Nanobody substitutions against a clostridial Rrf2 family protein

Target, an Rrf2 family protein from Clostridia: MMITRESDYAIRIIRALKDGELLPLEQICQRELVPKQFAYKILKKLERSGLVSIRRGAGGGCILNRSLADLTLLDIIKAADEEFFLNPCLDSQYHCGYAASFDGCKVHCELARVQRVLEEELKRTSLDRLFNESG

Starting nanobody, numbered sequentially along its chain: QVQLQESGGGLVQPGGSLRLSCAASGFTFSLFLMSWVRQAPGEGREWVSFINGKGDHIGYADSVKGRFTIARDNVKNTLYLLMDSLKSDDTAVYYCAKGAAFFEDSEAVYWGQGTQVTVSS

Modelled complex:
Amino acid sequence: MMITRESDYAIRIIRALKDGELLPLEQICQRELVPKQFAYKILKKLERSGLVSIRRGAGGGCILNRSLADLTLLDIIKAADEEFFLNPCLDSQYHCGYAASFDGCKVHCELARVQRVLEEELKRTSLDRLFNESG
Amino acid sequence: QVQLQESGGGLVQPGGSLRLSCAASGFTFSLFLMSWVRQAPGEGREWVSFINGKGDHIGYADSVKGRFTIARDNVKNTLYLLMDSLKSDDTAVYYCAKGAAFFEDSEAVYWGQGTQVTVSS
């Protein structure tokens, strides 16, 4: 599907960190209403992608590794949810029995085109502008 | 391609001072949090300090707080570590890192080749 629960929570976590400070996980979860049982798993995905770093232990928390000025919603979605496709057949590792039997799938080609448009639209606004715009 | 080159290490007496530098290239330096990490003989890597891209959020490990100062020059793409009141326990190879580098197992953290600091009488 388009925006998963994991992607929604990831966006909220990044929003909590927008000022660039190190924040305790508890504070992030309270501010953004992210359940603690999901937050660590999502933070690990964001850390693996290089978007955040996690300091464990007393005085620990989470901090952005990158400026929000060069990040977009698409960057966060792909970091949190590696399966961001309109249809499984757009995943390069998916094997469609129908396509293997014919000279290609016209539905696949059209969905690939729409997938590209969706991704381009998600890249249009920087997170700095999105999270700091008044109104 | 990310490149980080540390310099400024050397032999110094206890109580002495050193300034380490890290020249950065291959990325937009001002957009990234940077850190210093050190590795003493026979030990794992220890996070020392971080500074965010703007330079307005800084952290230090308890072992160096009050003695070390991290700074950055976003015009020259250079990270600094000013080390004062050096102790023998500060003897280590010091690495510049792209990212916070709180732990060795961060896959998204890039490291330099390191510069040796030796504090001995």

Nothing here is measured; all structures and effects on binding are computed predictions.

Design 1. Is binding tighter or looser after Phe50Thr and Phe102Glu in the nanobody? Prediction: Far looser. In the starting design, Phe50 in CDR2 rests on target Ile63, while Phe102 in CDR3 lies against the target's strand residues Ser53, Ile54, Arg55 and Ile63. With a small polar group and a charge in place of these rings, the nanobody has no reliable modelled position. Lost nonpolar packing is a likely cause, though the two effects cannot be separated. The starting design remains the incumbent, the best so far.

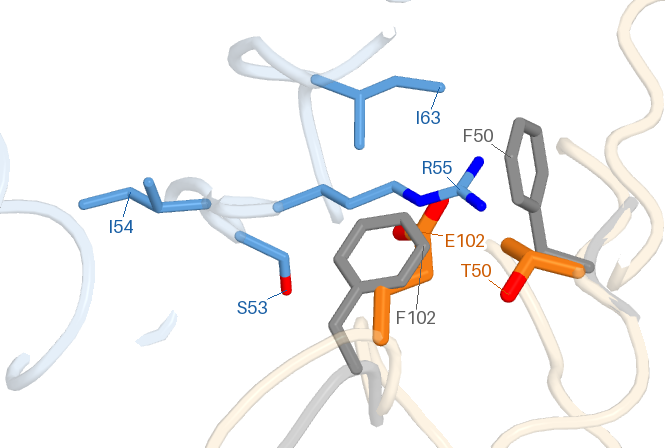
Phe50Thr and Phe102Glu are laid onto the starting pose, with old side chains in gray, new ones in orange, and target Ser53, Ile54, Arg55 and Ile63 in blue. Each close-up shows one of several predicted models, with close polar atoms joined by dashes; only those that persist from model to model count as bonds in the text.

Design 2. Is a variant with Leu31His and Asp56Asn better, worse or the same as the incumbent for binding? Prediction: Better. In CDR1, His31 keeps leucine's backbone hydrogen bond with target Ser67 and its packing against Ser67 and Asp70, and adds a hydrogen bond to Asp70. In CDR2, Asp56 has no lasting contact, whereas Asn56 grazes target Asp19. The new bond may help, as may removing a negative charge near Asp19, but neither substitution is tested alone. Both are carried forward.

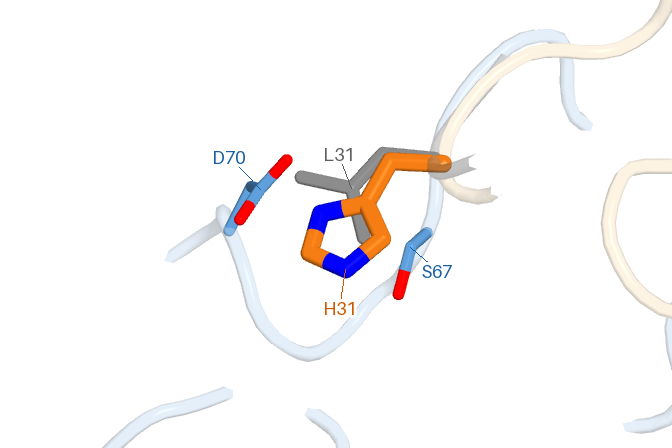
Leu31His is shown with target Ser67 and Asp70.

Design 3. If we introduce Phe102Leu, should we expect the binder to improve? Prediction: No, expect a steep decline. Leucine is still hydrophobic, yet the complex can no longer be modelled with confidence. This suggests that the target surface from Ser53 to Arg55, with Ile63 alongside, needs phenylalanine's broad, flat shape as well as its nonpolar character. Phe102 stays.

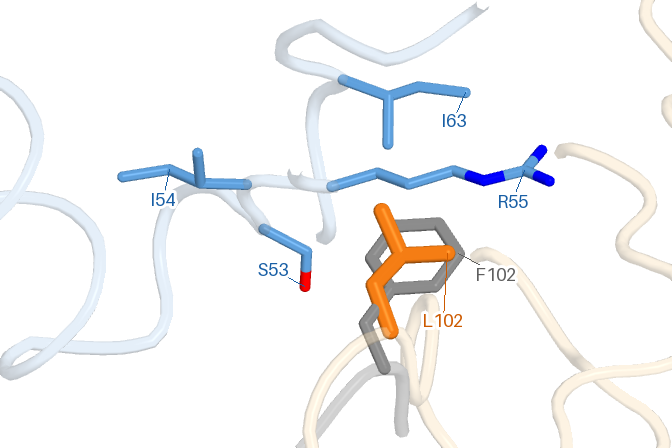
Phe102Leu is shown against target Ser53, Ile54, Arg55 and Ile63.

Design 4. Is there any binding penalty from His57Tyr with Phe102Gln? Prediction: Yes, a large one. The incumbent's His57, in CDR2, hydrogen-bonds to the backbone of target Asp19 and leans on Gly20 and Glu21 in the same loop. Tyrosine puts more bulk there, while glutamine replaces the ring at 102 with a flexible polar amide. No dependable pose emerges, and either change could be responsible. Neither is kept.

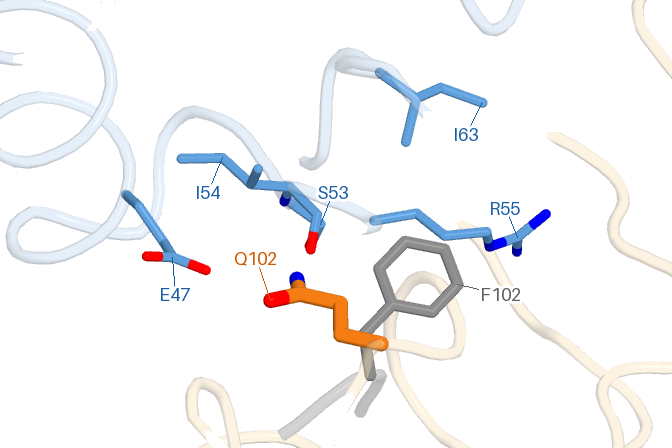
Phe102Gln is shown with target Glu47, Ser53, Ile54, Arg55 and Ile63.

Design 5. What is the verdict on Gly53Ala for binding the target? Prediction: Neutral; binding is essentially flat. The nanobody's Gly53, in CDR2, makes no consistent contact, and alanine only brushes target Ser67. There seems to be room for a methyl group but little for it to gain. The incumbent keeps its glycine.

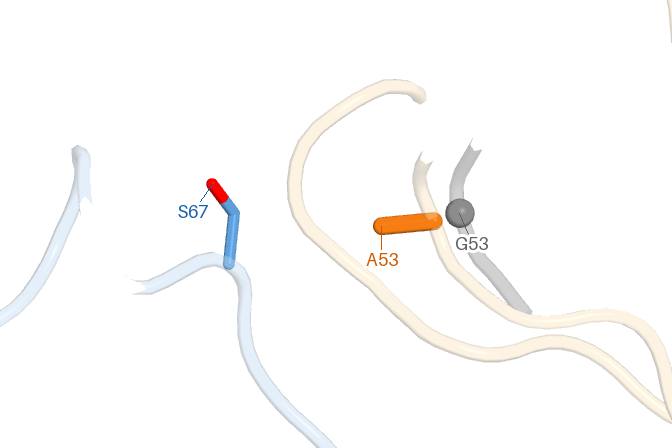
The nanobody's Gly53Ala is shown beside target Ser67.

Design 6. Does Phe102Tyr tighten or loosen binding? Prediction: It loosens it greatly. Tyrosine retains the aromatic ring and adds only a hydroxyl, yet the nanobody finds no convincing placement. The ring's seat against target Ser53, Ile54, Arg55 and Ile63 may be too snug for the extra atom, or may bury it without a hydrogen-bond partner. The incumbent stands.

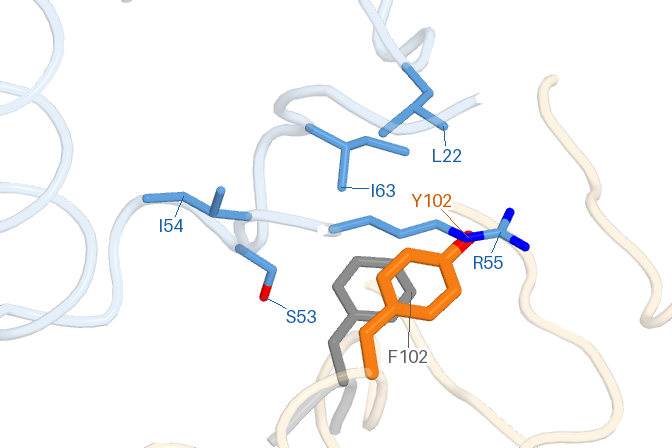
Phe102Tyr is shown among target Leu22, Ser53, Ile54, Arg55 and Ile63.

Design 7. Does the Phe102Ser design bind better than the incumbent, worse, or the same? Prediction: Much worse. Serine is small and polar, and probably cannot cover the stretch of target strands that phenylalanine spans between Ser53 and Ile63. The modelled pose becomes uncertain, so no replacement contacts can be described. The substitution is dropped.

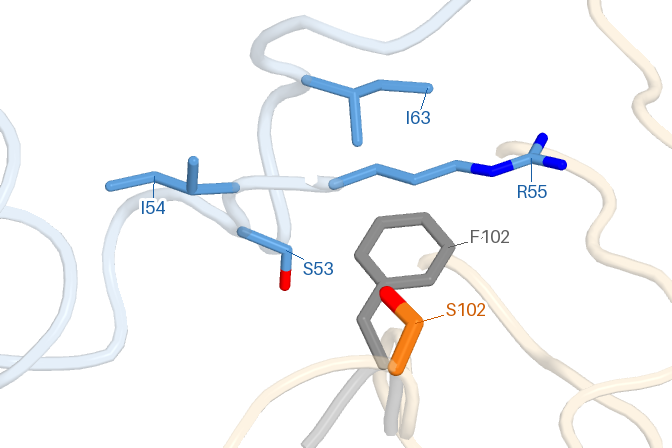
Phe102Ser is shown with target Ser53, Ile54, Arg55 and Ile63.

Design 8. Should we expect an improvement from Ala100Thr? Prediction: No, expect a decline. Ala100 in CDR3 only skims target Ser53 and Asn65, whereas Thr100 hydrogen-bonds to both through its backbone. That looks like a gain, so the contacts do not explain the result. A branched side chain might strain the loop, but this is conjecture. Ala100 is retained.

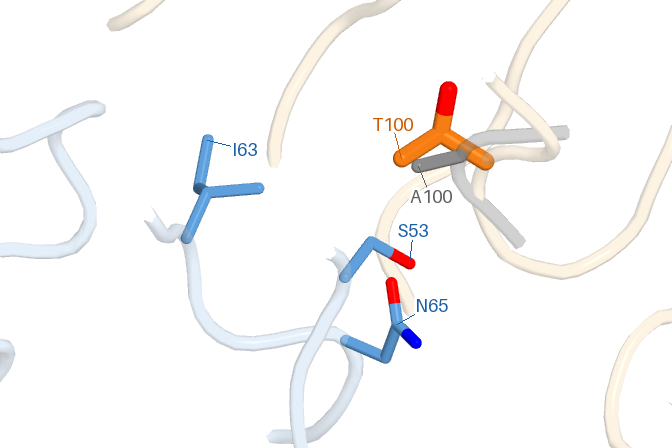
Ala100Thr is shown near target Ser53, Ile63 and Asn65.

Design 9. Does Leu33Asn carry a binding penalty? Prediction: Yes, a heavy one. Leu33 in CDR1 nestles against target Ile63 and Asn65, and its backbone hydrogen-bonds to that of Asn65. Asparagine is similar in size but polar, and leaves the complex without a trustworthy pose. Since it could in principle make the same backbone bond, the loss probably lies in leucine's nonpolar packing. Leu33 stays.

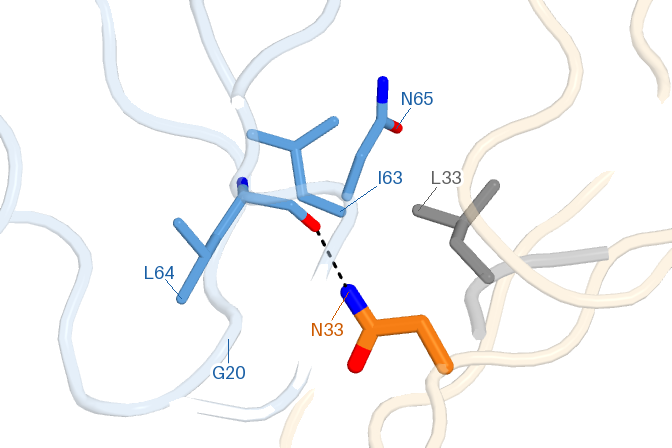
Leu33Asn is shown with target Gly20, Ile63, Leu64 and Asn65.

Design 10. What verdict does Phe50Tyr earn? Prediction: Favourable; binding goes up. Tyr50 preserves the ring's contact with target Ile63 and also reaches Leu22 in a target loop. The nanobody's Phe102 now meets Leu22 as well. No hydrogen bond to the target appears for the new hydroxyl, so fuller packing over this hydrophobic pair is the likelier explanation. Tyr50 joins the incumbent.

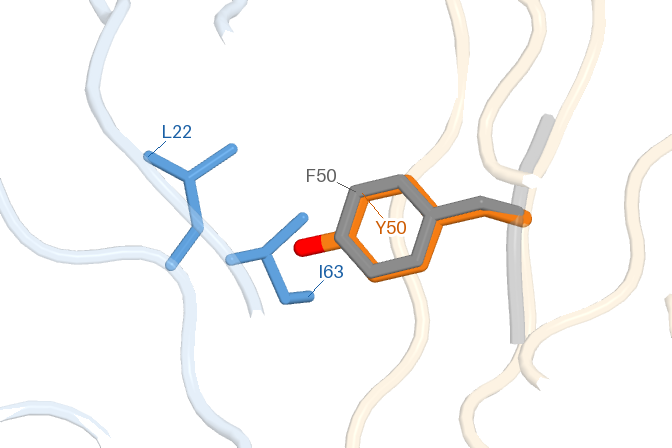
Phe50Tyr is shown against target Leu22 and Ile63.

Design 11. Tighter or looser binding after His57Asn? Prediction: Looser. Like histidine, Asn57 hydrogen-bonds to the backbone of target Asp19 and lies against Gly20 and Glu21. It adds a bond to the Gly20 backbone, and the nanobody's Phe102 regains a contact with target Ile63 that varies between models. These contacts do not account for the decline, although histidine's ring may fit the loop better than a small amide does. His57 is kept.

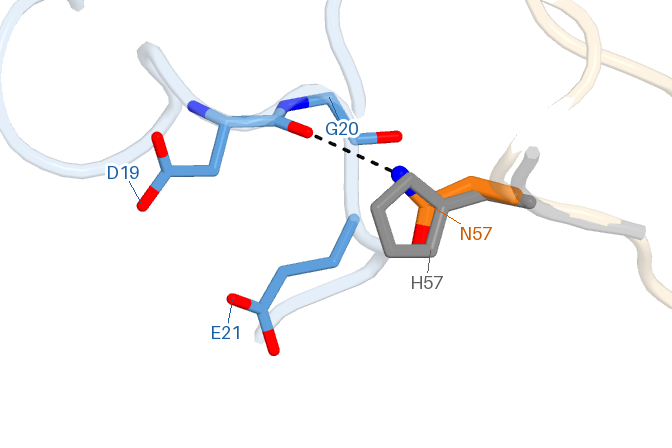
His57Asn is shown beside target Asp19, Gly20 and Glu21.

Design 12. Is Phe103His better, worse or the same for binding, compared with the incumbent? Prediction: Better. Phe103 in CDR3 rests against Arg56 in a target loop. His103 holds that contact and adds a hydrogen bond to the Arg56 backbone, which a phenyl ring cannot offer. Salt bridges also form from nanobody Asp105 to target Arg56 and from nanobody Glu107 to target Arg48, and Phe102 again meets target Ile63. The polar ring may settle CDR3 so that its neighbours engage more fully. This design becomes the incumbent.

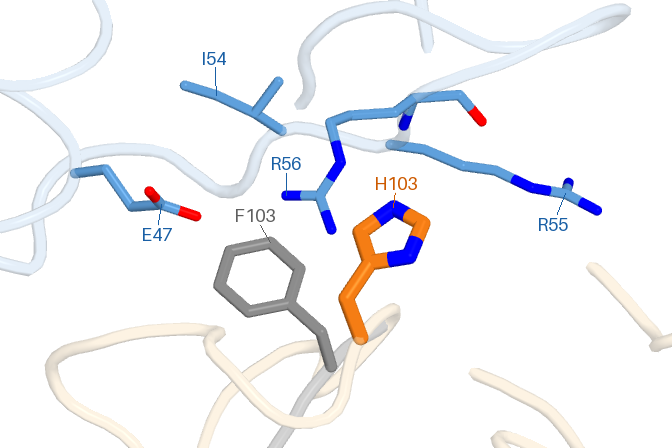
Phe103His is shown with target Glu47, Ile54, Arg55 and Arg56.

Design 13. Would introducing Phe102Ala improve the binder? Prediction: No, expect a sharp decline. Phe102 now touches target Leu22 as well as Ser53, Ile54, Arg55 and Ile63. Alanine removes the ring without adding charge or polarity, and the nanobody loses its well-defined position. This points to the ring's own packing as a main support of the interface. The incumbent is unchanged.

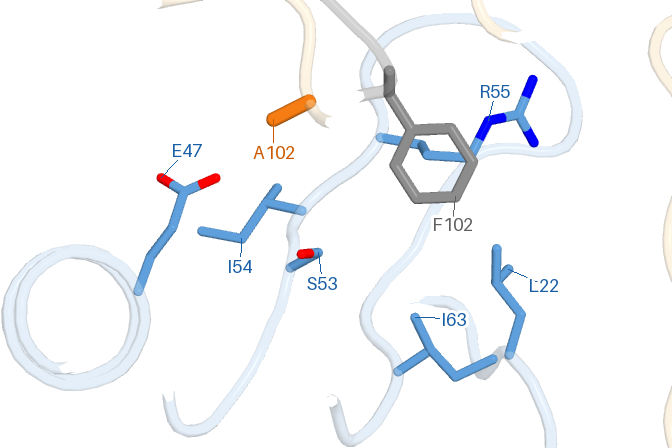
Phe102Ala is shown among target Leu22, Glu47, Ser53, Ile54, Arg55 and Ile63.

Design 14. Is there a cost to binding from Phe102Arg? Prediction: Yes, a severe one. Arginine is large, but also flexible and positively charged, and no credible bound arrangement results. It probably matches target Leu22 and Ile63 poorly, and may be repelled by the nearby target Arg55 and Arg56. Phe102 remains.

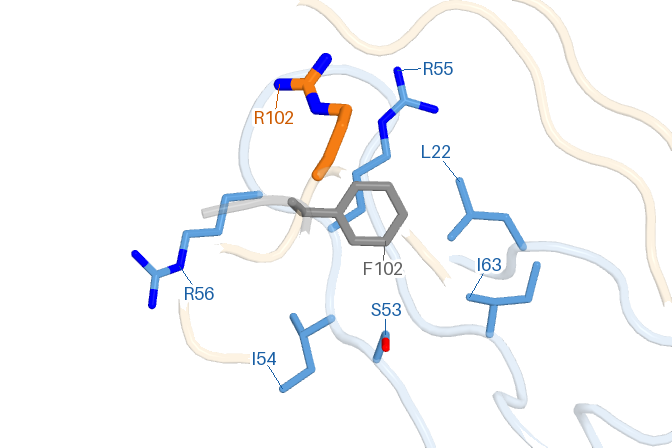
Phe102Arg is shown with target Leu22, Ser53, Ile54, Arg55, Arg56 and Ile63.

Design 15. How should Tyr50Leu with Asn56Gln be judged? Prediction: Unfavourable; binding goes down. Tyr50 sits against target Ile63, though in this incumbent it no longer reaches Leu22, and Leu50 hardly meets Ile63 at all. The nanobody's Gln56 also loses the faint contact that Asn56 has with target Asp19. Reduced cover over Ile63 is a plausible cause, but the paired changes leave each one's share unknown. Both are set aside.

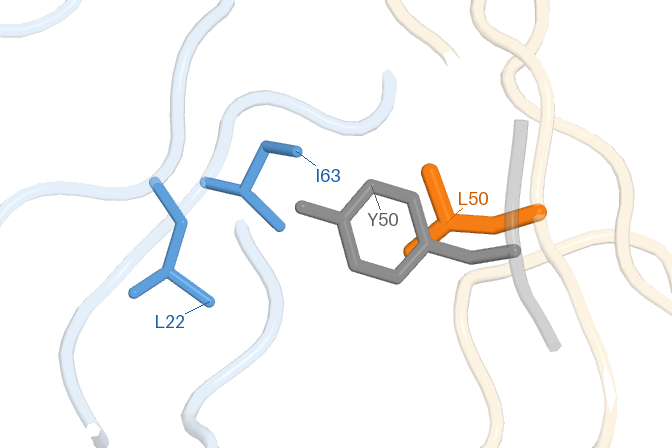
Tyr50Leu is shown near target Leu22 and Ile63.

Design 16. Is binding tighter or looser with Phe102Glu alone? Prediction: Far looser. Glutamate might seem a partner for target Arg55, but the ring's packing gives way to a complex with no settled pose. A carboxylate is costly to remove from water and presumably cannot stand in for a flat nonpolar face. This substitution from the first design is thus enough for a large predicted loss here, while the effect of Phe50Thr remains unknown. The incumbent holds.

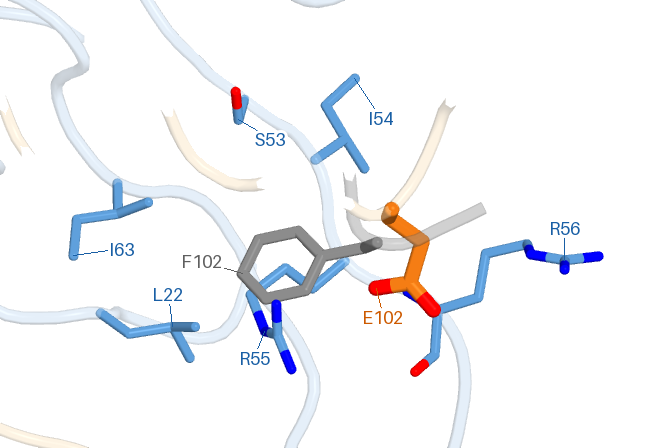
Phe102Glu is shown among target Leu22, Ser53, Ile54, Arg55, Arg56 and Ile63.

Design 17. What is the verdict on Phe32His? Prediction: Neutral; binding is about level. Phe32 in CDR1 lies against Arg66 in a target loop, and His32 does likewise without gaining a hydrogen bond. Either flat ring appears to serve. The incumbent keeps Phe32.

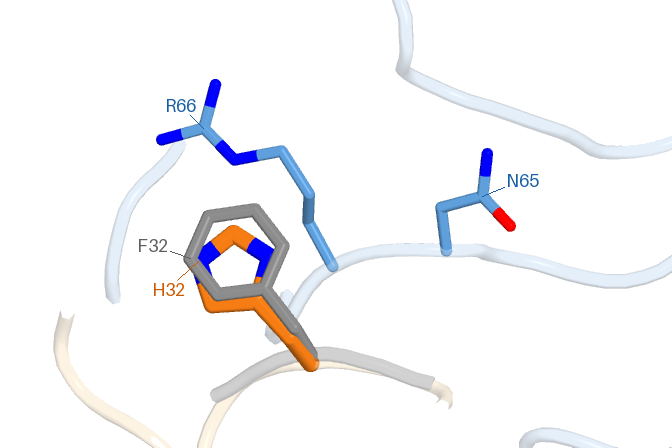
Phe32His is shown beside target Asn65 and Arg66.

The best overall is design 12, which carries Leu31His, Phe50Tyr, Asp56Asn and Phe103His. Its interface is modelled with confidence, and it is predicted to bind far better than the start.

Final sequence: QVQLQESGGGLVQPGGSLRLSCAASGFTFSHFLMSWVRQAPGEGREWVSYINGKGNHIGYADSVKGRFTIARDNVKNTLYLLMDSLKSDDTAVYYCAKGAAFHEDSEAVYWGQGTQVTVSS

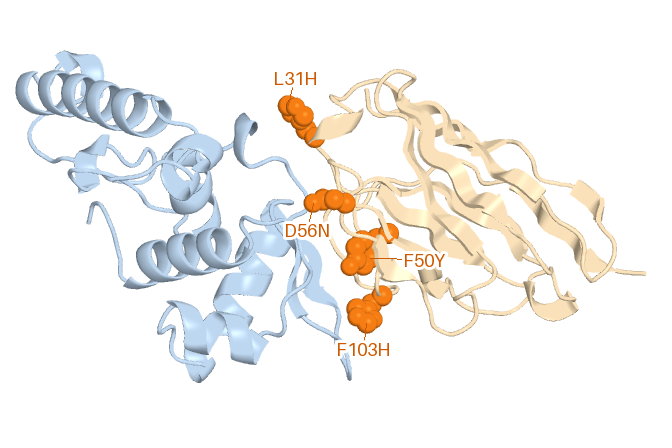
The whole final complex is shown with the target in pale blue, the nanobody in pale orange and the side chains that differ from the start as orange spheres.

Against this target, the predictions favour a closely fitted, largely nonpolar core over target Leu22, Ile63 and the strand from Ser53 to Arg55. Nanobody position 102 calls for phenylalanine, since every replacement tried, even leucine or tyrosine, comes with a large predicted loss. Beside it, the models prefer hydrophobic leucine at 33 and an aromatic ring at 50, with tyrosine ahead of phenylalanine. Framework Trp47 also rests on target Arg55, though it is never varied.

Around that core, the predictions favour side chains that both pack and hydrogen-bond: His57 at the backbone of target Asp19, His103 at the backbone of target Arg56, and His31 at target Asp70, the last tested only together with nanobody Asn56. Acidic CDR3 residues complement the target's positive charges, Asp105 pairing with Arg56 and Glu107 with Lys44 and Arg48, although Glu107 also lies near the target's like-charged Glu47 and neither pairing is tested directly.

The nanobody tolerates histidine at 32 and alanine at 53 with no predicted gain. The changes to avoid are replacing Phe102, putting asparagine at 33 or 57, and enlarging Ala100 to threonine. As Thr100 and Asn57 show, extra hydrogen bonds in a model do not by themselves mean tighter predicted binding.